# Side-chain replacements in a minibinder against a DUF3800 domain-containing protein

The target was a DUF3800 domain-containing protein from a Chloroflexota bacterium.

Target sequence: MKVLYVDWSGDPGFKFRRASSRYLTVACITSLMPLSDILNSIRDRYGLGKQFYFHFADSSRFLKPRFFEELAQVNLRGIVLRVNKQRLTPEFRNMRGNELIGYFVSESIIRLPDGLIEKHVLLFDGSRKETSITRAVRIAVSAKLRSTDKPHLRQVAPRPAREEDGLQVADMLAGAAASEHLSDNVLLGCLQGKVHLFDYSEEKQNRPG

Starting binder sequence: MEEVKRDFREAIEDLVANGADQEDLTPREQEEGRAMLAFYRRMKRNRGLSIDEVAEEIIEHQRKASDNRAFFESLERA

Modelled complex:
């Protein structure tokens, strides 16, 4: 089964002087090797419990570099789309949060090579438990793939991140990309040539619909 | 395992030398550093443990924890 793991980091808000993040990031990743095997190896090597849950925002500064160094040894493929929300046109500020997330998930998917879309099951974190997020992602991704003449996904489905190690990997990548701390910004450099970071630019994109 | 023990030893040494509230750390990282430094000081004072022995204790706390938050909470309670 071909699986594409998707997660995002940062909030869809635009209140930058309060709690809103500057970045919204979307990670879309897959691997030829089962990602559970990779994470179990990390758990074993670094003395973590067998069901240790990886979440970037809660990860220690000691674990983060080790995690990314180990991922660098694996044939991981994908992209991270980083959106500077301060540089978006005002139309985006009128979008509902779910719609904004769905839009940028769809923008992320079309930047993948066709071979990483075709017949893949797109899994994303269902821990949010909002059916409106699931609907927004499904609608936006389906519409974007059709309008850009991209291959079909096999399925788009939420899964609990505690049950899908690949979603924990996507979370770690999205979190590192969204972080405003220097020690976190360099982590994705371990994955150069495997996972490509794109900075979203409206100069090359149509306005949301 | 020796790699993980070295990492915690070096982290403790850094915390002793520079404190937990370093400017380039996130608030969560500062909180985690405070927990680790306090744990080290308690183990040194109450049990006479060396830095290496404290690092081994920290590894055991990490092994038993279900996630990073639980790990540092267990250090705080010890």
């Amino acid at each position: 089964m071909k699986v594409l793991y998707v997660d995002w980091s940062g909030d869809p808000g635009f209140k930058f002087r309060r709690a809103s993040s500057r970045y919204l990031t979307v990670a879309c990743i897959t691997s030829l090797m089962p990602l559970s095997d990779i994470l179990n190896s990390i758990r074993d090597r670094y003395g973590l419990g067998k069901q240790f849950y990886f979440h970037f925002a809660d990860s220690s500064r000691f674990l983060k570099p080790r995690f990314f160094e180990e991922l660098a040894q694996v044939n991981l493929r994908g992209i991270v789309l980083r959106v500077n929300k301060q540089r978006l046109t005002p139309e985006f500020r009128n979008m509902r949060g779910n719609e904004l997330i769905g839009y940028f998930v769809s923008e992320s998917i079309i930047r993948l090579p066709d071979g990483l879309i075709e017949k893949h099951v797109l899994l994303f974190d269902g821990s949010r438990k909002e059916t409106s997020i699931t609907r927004a992602v499904r609608i936006a991704v389906s519409a974007k793939l059709r309008s850009t003449d991209k291959p079909h996904l096999r399925q788009v489905a939420p899964r609990p991140a505690r049950e899908e190690d690949g979603l924990q990997v996507a979370d770690m990548l999205a979190g590192a990309a969204a972080s405003e701390h220097l020690s976190d910004n360099v982590l994705l450099g371990c994955l150069q040539g495997k996972v490509h970071l794109f900075d979203y630019s409206e100069e090359k994109q149509n306005r949301p619909g | 395992m020796e790699e993980v023990k070295r990492d915690f030893r070096e982290a403790i040494e850094d915390l002793v030398a520079n404190g937990a509230d370093q400017e380039d750390l996130t608030p969560r990282e500062q909180e985690e550093g405070r927990a680790m430094l306090a744990f080290y000081r308690r183990m040194k004072r109450n049990r006479g443990l060396s830095i290496d022995e404290v690092a081994e204790e920290i590894i055991e706390h990490q092994r038993k924890a279900s996630d990073n938050r639980a790990f540092f909470e267990s250090l705080e309670r010890a």

All structures and effects on binding described here were computed predictions, and none was measured.

## Trial 1: Asp7→Glu and Ala65→Ser

Predicted affinity was compromised by Asp7→Glu together with Ala65→Ser. The first replacement lengthened an acidic side chain in the binder's first helix, and the second added a hydroxyl to a loop. Neither the starting design nor the variant could be placed reliably on the target, so no contacts could explain the loss. The starting design remained the running best.

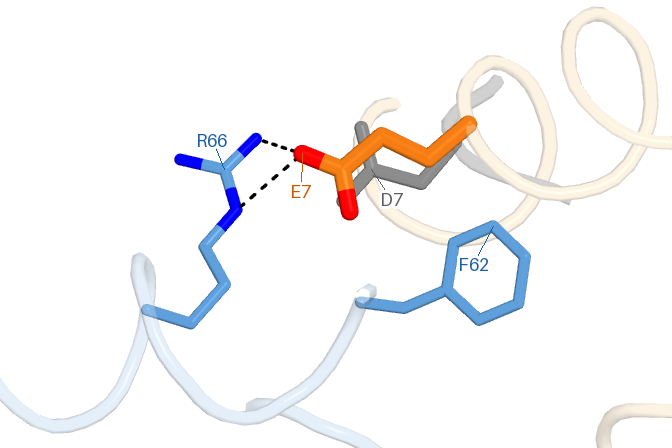
Asp7→Glu near target Phe62 and Arg66, with the old side chain in gray, the new one in orange and target residues in blue. The close-ups each come from a single predicted structure, whose polar contacts are dashed; the text counts only contacts that most of the models share.

## Trial 2: Leu25→Asp and Arg63→Lys

Leu25→Asp with Arg63→Lys appeared to impair predicted binding. A hydrophobic loop residue of the binder became acidic, while a position in its third helix kept its positive charge but lost the guanidinium group. The binding mode stayed uncertain, and neither replacement could be singled out as the cause. Both were dropped.

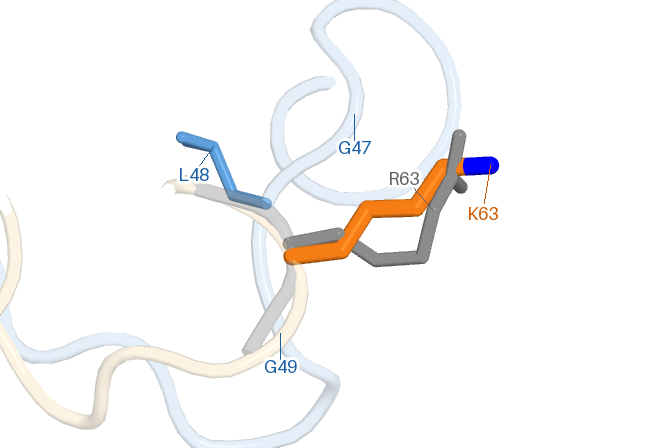
Arg63→Lys, shown with target Gly47, Leu48 and Gly49.

## Trial 3: Ile59→Gln

When Ile59→Gln was introduced into the running best, modelled binding was weakened. Putting a polar amide in place of a branched hydrocarbon can loosen a helical bundle, and this may have happened at the binder's third helix. Without a dependable model of the complex, that was only conjecture. Ile59 stayed.

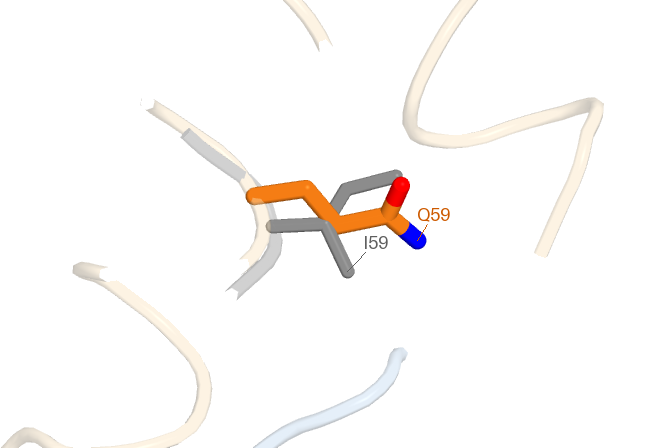
Ile59→Gln, with no target residue close enough to be drawn.

## Trial 4: Arg63→Ala and Asp67→Gln

In the variant carrying Arg63→Ala and Asp67→Gln, the computed interaction with the target was weakened. The binder gave up a positive charge in its third helix and a negative one in the loop that follows. There was still no trustworthy interface from which to read a cause, and the pair was discarded.

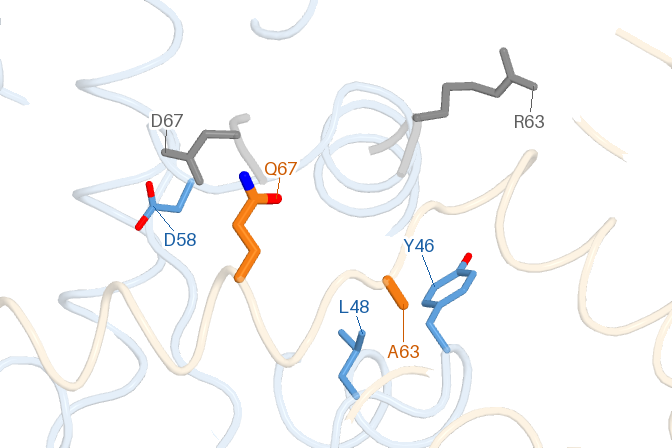
Arg63→Ala and Asp67→Gln with target Tyr46, Leu48 and Asp58, the old binder laid onto the new pose.

## Trial 5: Ala65→Gly

On a quick look, Ala65→Gly seemed neutral for predicted binding. Removing the methyl group would give this binder loop more freedom, but the binder found no more definite place on the target. With no advantage to show, the replacement was not carried forward.

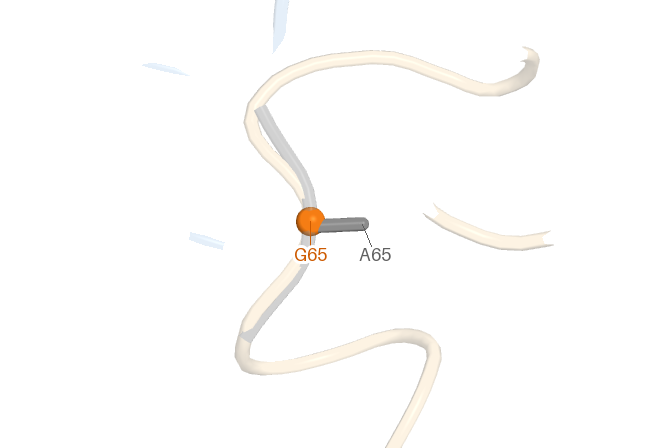
Ala65→Gly, with no target residue within drawing range.

## Trial 6: Ser66→Val

With Ser66→Val, the modelled association with the target seemed to hold. The same binder loop exchanged a small hydroxyl-bearing side chain for a branched, nonpolar one. Because both complexes were poorly defined, the tie said little about what an interface would tolerate here. The running best kept Ser66.

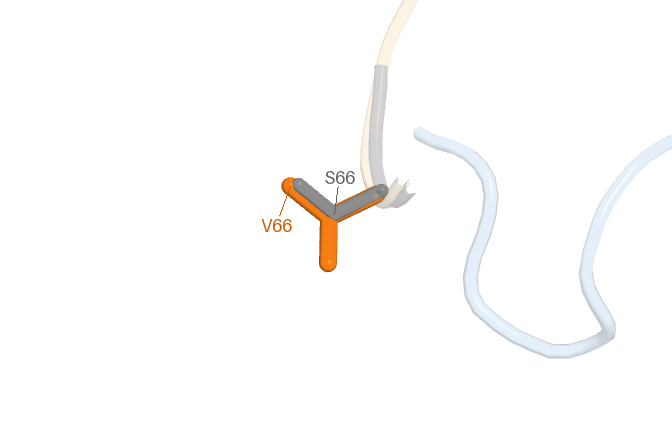
Ser66→Val, with no target residue near enough to appear.

## Trial 7: Asp7→Asn and Ile59→Leu

For Asp7→Asn combined with Ile59→Leu, expected affinity fell. Both were conservative replacements, one neutralizing a charge in the binder's first helix and the other moving a side-chain branch point in its third. The docking remained too uncertain to account for the decline, and neither was kept.

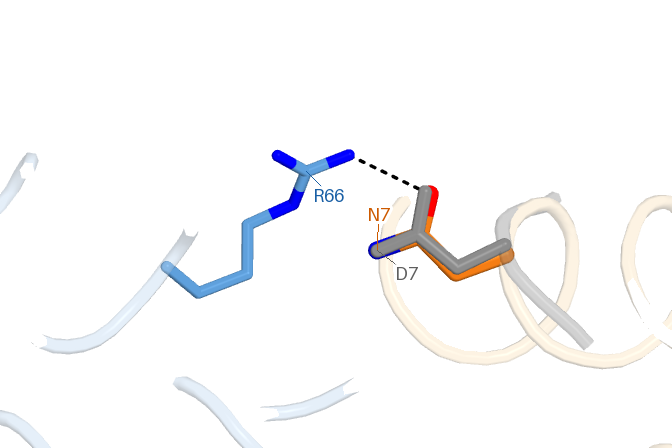
Asp7→Asn, shown with target Arg66.

## Trial 8: Arg63→Gln

Arg63→Gln appeared to impair computed binding. Lysine and alanine at this third-helix position had each come with a second replacement, so this trial isolated the loss of the binder's arginine. Its charge or its length may have been useful, although no reliable contacts were available to show how. Arg63 was retained.

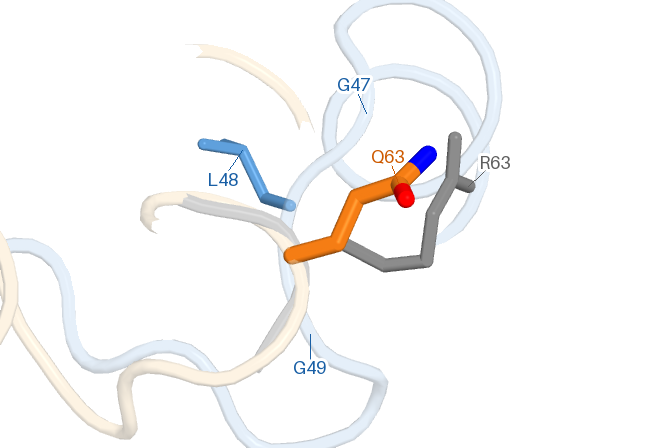
Arg63→Gln beside target Gly47, Leu48 and Gly49.

## Trial 9: Gln62→Leu

When Gln62→Leu was made in the running best, predicted binding was weakened. Leucine is close to glutamine in size, but its side chain cannot form hydrogen bonds. Whether the binder's third helix missed that ability was unclear, since its position on the target was still unresolved. The starting design remained the running best.

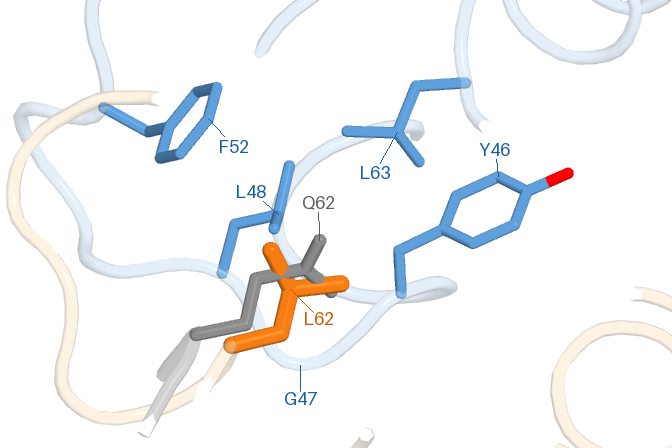
Gln62→Leu among target Tyr46, Gly47, Leu48, Phe52 and Leu63.

## Trial 10: Arg28→Lys and Asn68→Gly

In the variant with Arg28→Lys and Asn68→Gly, the predicted interaction was greatly strengthened, and the binder took up a well-defined position on the target. Lys28, in the binder's second helix, rested against target Ala57 and Asp58. Gly68, at the start of its fourth helix, only grazed target Phe52 and Asp58.

Lysine offered a slimmer positive group near an acidic target residue, while glycine may have made room for a close approach or let the backbone turn more easily. Both explanations were inferences, and the credit belonged to the pair. This variant became the running best.

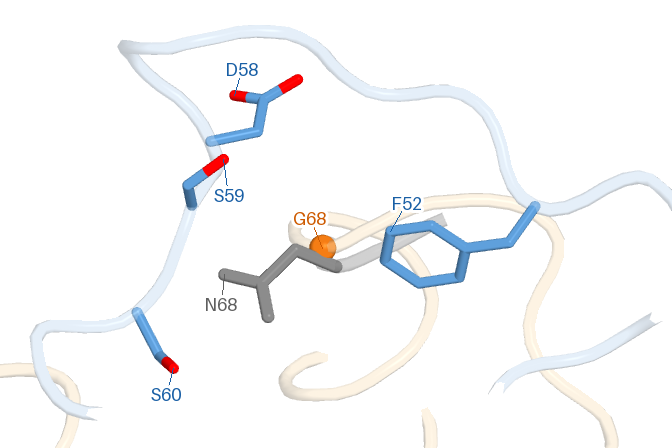
Asn68→Gly, shown with target Phe52, Asp58, Ser59 and Ser60.

## Trial 11: Ala11→Glu

At first glance, Ala11→Glu seemed to hurt predicted binding. Ala11, in the binder's first helix, had sat against target Phe62. Glutamate kept that contact and added a salt bridge to target Arg61, but binder Lys28 lost its packing against target Asp58.

A new salt bridge need not be a net gain, because a charged group pays to shed water as it enters an interface. That cost, next to an aromatic ring, may have made the small nonpolar side chain the better fit. Ala11 stayed.

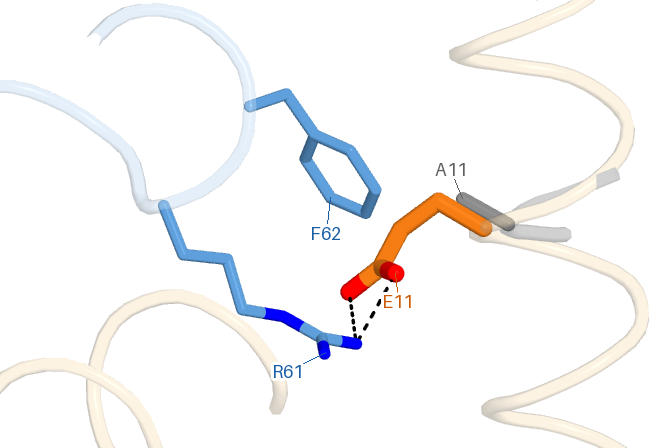
Ala11→Glu beside target Arg61 and Phe62.

## Trial 12: Val4→Leu and Asp67→Ala

With Val4→Leu and Asp67→Ala, the modelled association seemed to deteriorate sharply. In the binder's first helix, Val4 had touched target Tyr46, and the longer leucine reached target Phe62 as well. Binder Met1 also gained packing against target Tyr46 and a main-chain hydrogen bond with target Arg45, while binder Phe8 met target Phe62.

The losses were in the binder's loop. Asp67 had leaned on target Tyr53 and formed a salt bridge with target Arg162, despite lying near the like-charged target Asp58. Alanine merely brushed target Phe52 and Tyr53. Losing the aspartate plausibly outweighed the added packing, though this trial could not separate the replacements. Both were dropped.

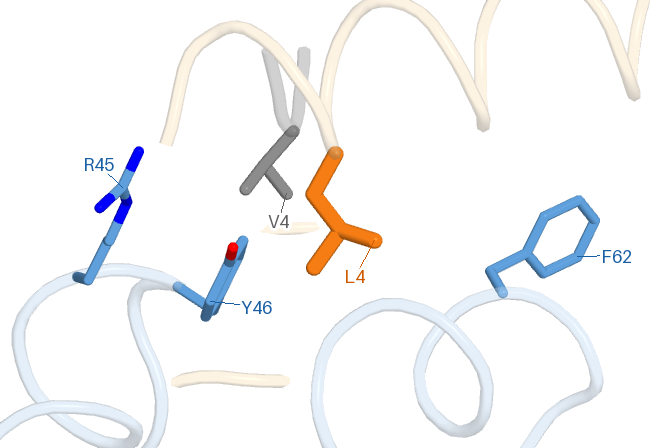
Val4→Leu with target Arg45, Tyr46 and Phe62.

## Trial 13: Glu32→Gln and Glu76→Lys

Predicted affinity was improved by Glu32→Gln together with Glu76→Lys. Glu32, in the binder's second helix, had made only glancing contact with target Ser59, Ser60 and Arg61, whereas glutamine hydrogen-bonded to the backbone of target Asp58. Binder Lys28 went from simple packing to a salt bridge with that aspartate, and binder Asp67 no longer lay close to it.

An amide can donate a hydrogen bond to a backbone carbonyl, which a charged carboxylate cannot, so glutamine plausibly suited this stretch better. Position 76, in the binder's fourth helix, had no persistent target contact before or after, but its charge reversal could have acted at a distance or through the fold. The pair entered the running best with the credit undivided.

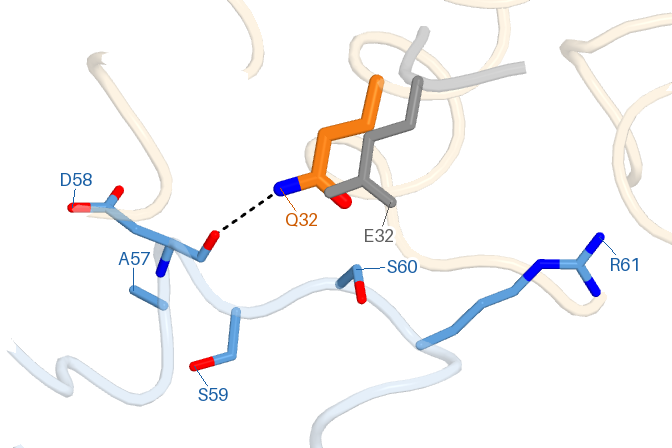
Glu32→Gln alongside target Ala57, Asp58, Ser59, Ser60 and Arg61.

## Trial 14: Leu25→Met and Glu29→Arg

Leu25→Met with Glu29→Arg appeared to impair predicted binding severely. In the binder loop, methionine preserved leucine's contact with target Arg61 and extended to target His181. Glu29, in the binder's second helix, had lain against target Arg61 and formed a salt bridge with target Lys64, with the like-charged target Asp184 nearby.

Arginine kept the Arg61 contact but reversed the charge relationships. It paired with target Asp184 and hydrogen-bonded to target His181 and Ser183, while bringing a positive charge close to target Lys64. Perhaps a patch lined by Arg61 and Lys64 needed an acidic partner more than it needed extra hydrogen bonds, although the methionine could also have contributed. Neither replacement was kept.

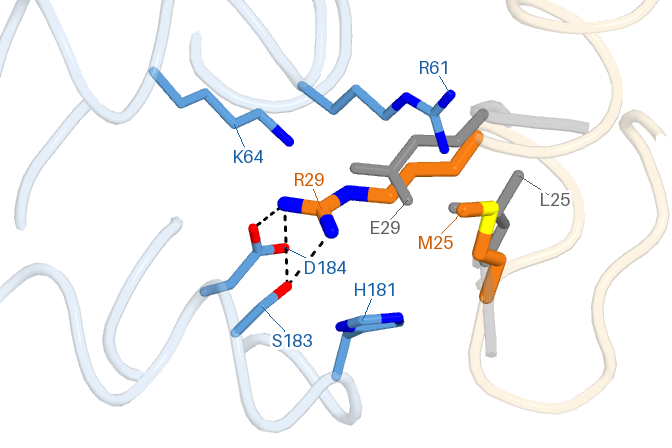
Glu29→Arg and Leu25→Met with target Arg61, Lys64, His181, Ser183 and Asp184.

## Trial 15: Asp7→Leu

When Asp7→Leu was introduced into the running best, computed binding was improved. Asp7, in the binder's first helix, had formed a salt bridge with target Arg66, and leucine nestled against that arginine instead. Binder Ala20 and Glu29 gained backbone hydrogen bonds to target Arg61, and binder Gln32 shifted its hydrogen bond from the backbone of target Asp58 to that of Ser59. Binder Glu3 lost contact with target Arg66, and binder Asp14 lost its salt bridge to target Arg61.

Arginine has a hydrocarbon stem and a flat face that nonpolar side chains can cover. Leucine also favors helices more than aspartate does, and either property may have helped the binder settle. The polar glutamate and asparagine had brought no gain here, though both were tried in pairs and before the interface was defined. Leu7 joined the running best.

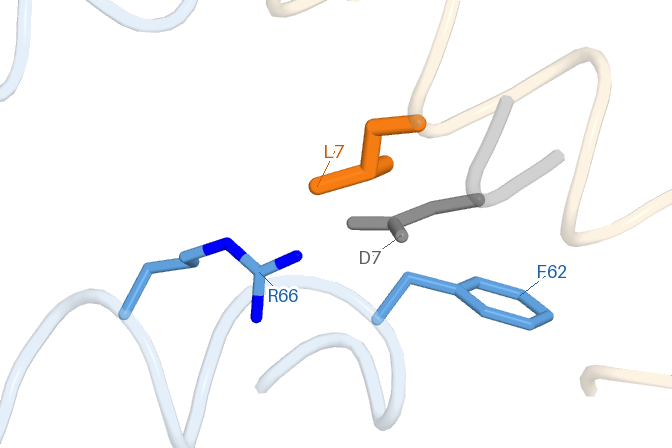
Asp7→Leu next to target Phe62 and Arg66.

## Trial 16: Gln62→Arg and Ser66→His

In the variant bearing Gln62→Arg and Ser66→His, the modelled interaction was greatly weakened. Local contacts did not explain this. Like glutamine, Arg62 in the binder's third helix hydrogen-bonded to the backbone of target Tyr46 and lay against target Leu48. Like serine, His66 in the binder loop made a main-chain hydrogen bond with target Tyr53.

Farther away, the hydrogen bonds gained with Leu7 disappeared. Binder Ala20 and Glu29 lost their backbone bonds to target Arg61, binder Gln32 returned from target Ser59 to Asp58, and binder Asp14 regained its salt bridge to target Arg61. One or both of the larger side chains may have shifted the binder's seating. The running best was unchanged.

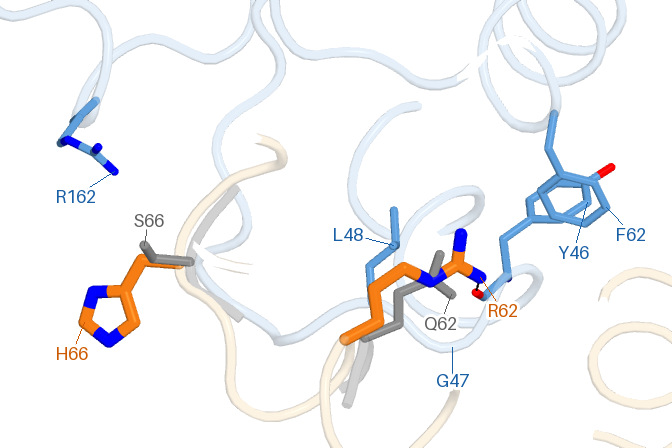
Gln62→Arg and Ser66→His with target Tyr46, Gly47, Leu48, Phe62 and Arg162.

## Trial 17: Asp67→Lys

On a quick reading, Asp67→Lys seemed to hurt predicted binding badly, and the binder could no longer be placed with confidence. In the running best, this loop aspartate touched target Tyr53 and paired with target Arg162, while again lying near target Asp58.

Lysine might have complemented Asp58, but it would have forfeited the salt bridge and set a positive charge near Arg162. Together with the decline of the Ala67 variant, this suggested that the attraction to Arg162 mattered more than the repulsion from Asp58. Asp67 was retained.

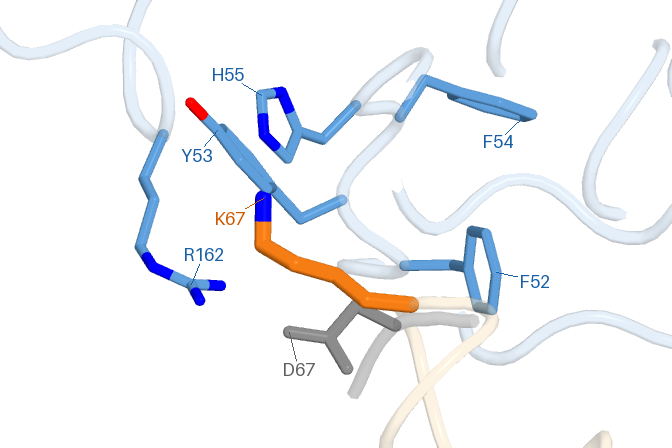
Asp67→Lys with target Phe52, Tyr53, Phe54, His55 and Arg162, the variant laid onto the earlier design's pose.

## What the predictions favored

The best design overall came from trial 15 and carried Asp7→Leu, Arg28→Lys, Glu32→Gln, Asn68→Gly and Glu76→Lys. It had a confidently modelled interface and was predicted to bind far better than the starting design.

Final binder sequence: MEEVKRLFREAIEDLVANGADQEDLTPKEQEQGRAMLAFYRRMKRNRGLSIDEVAEEIIEHQRKASDGRAFFESLKRA

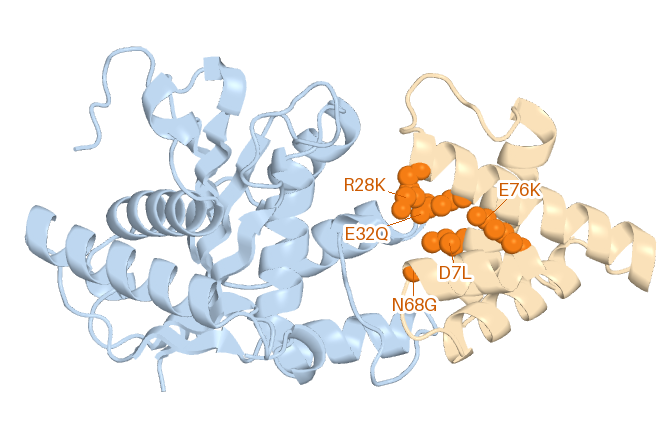
The whole final complex, with the target in pale blue, the binder in pale orange and side chains that differ from the start as orange spheres.

The predictions favored nonpolar cover for the target's exposed rings and for one of its arginines. Binder Ala11, Met36 and Phe72 gathered around target Phe62, Val4 met target Tyr46, and Leu7 lay against target Arg66. Of the replacements kept, only Leu7 showed its benefit on its own.

The target's stretch from Ala57 to Arg61 was matched by polar partners. Binder Lys28 paired with target Asp58 and hydrogen-bonded to the backbone of Ala57, while the neutral amide of binder Gln32 bonded to the backbone of target Ser59 and Arg61. Tiny Gly68 was also part of the favored design, though, like Lys28 and Gln32, it was never tested alone. Along the target's Tyr46 to Tyr53 segment, the models favored keeping binder Gln62 and Ser66, which both hydrogen-bonded to its main chain.

Acidic side chains suited particular sites, with binder Asp67 facing target Arg162, Glu29 facing target Lys64 and the untested Glu3 facing target Arg45. The predictions argued against removing or reversing the charge at binder position 67, and against placing an acid at position 11 beside target Phe62. Less certainly, because the replacements came in pairs, they argued against a positive charge at position 29 and bulkier side chains at positions 62 and 66.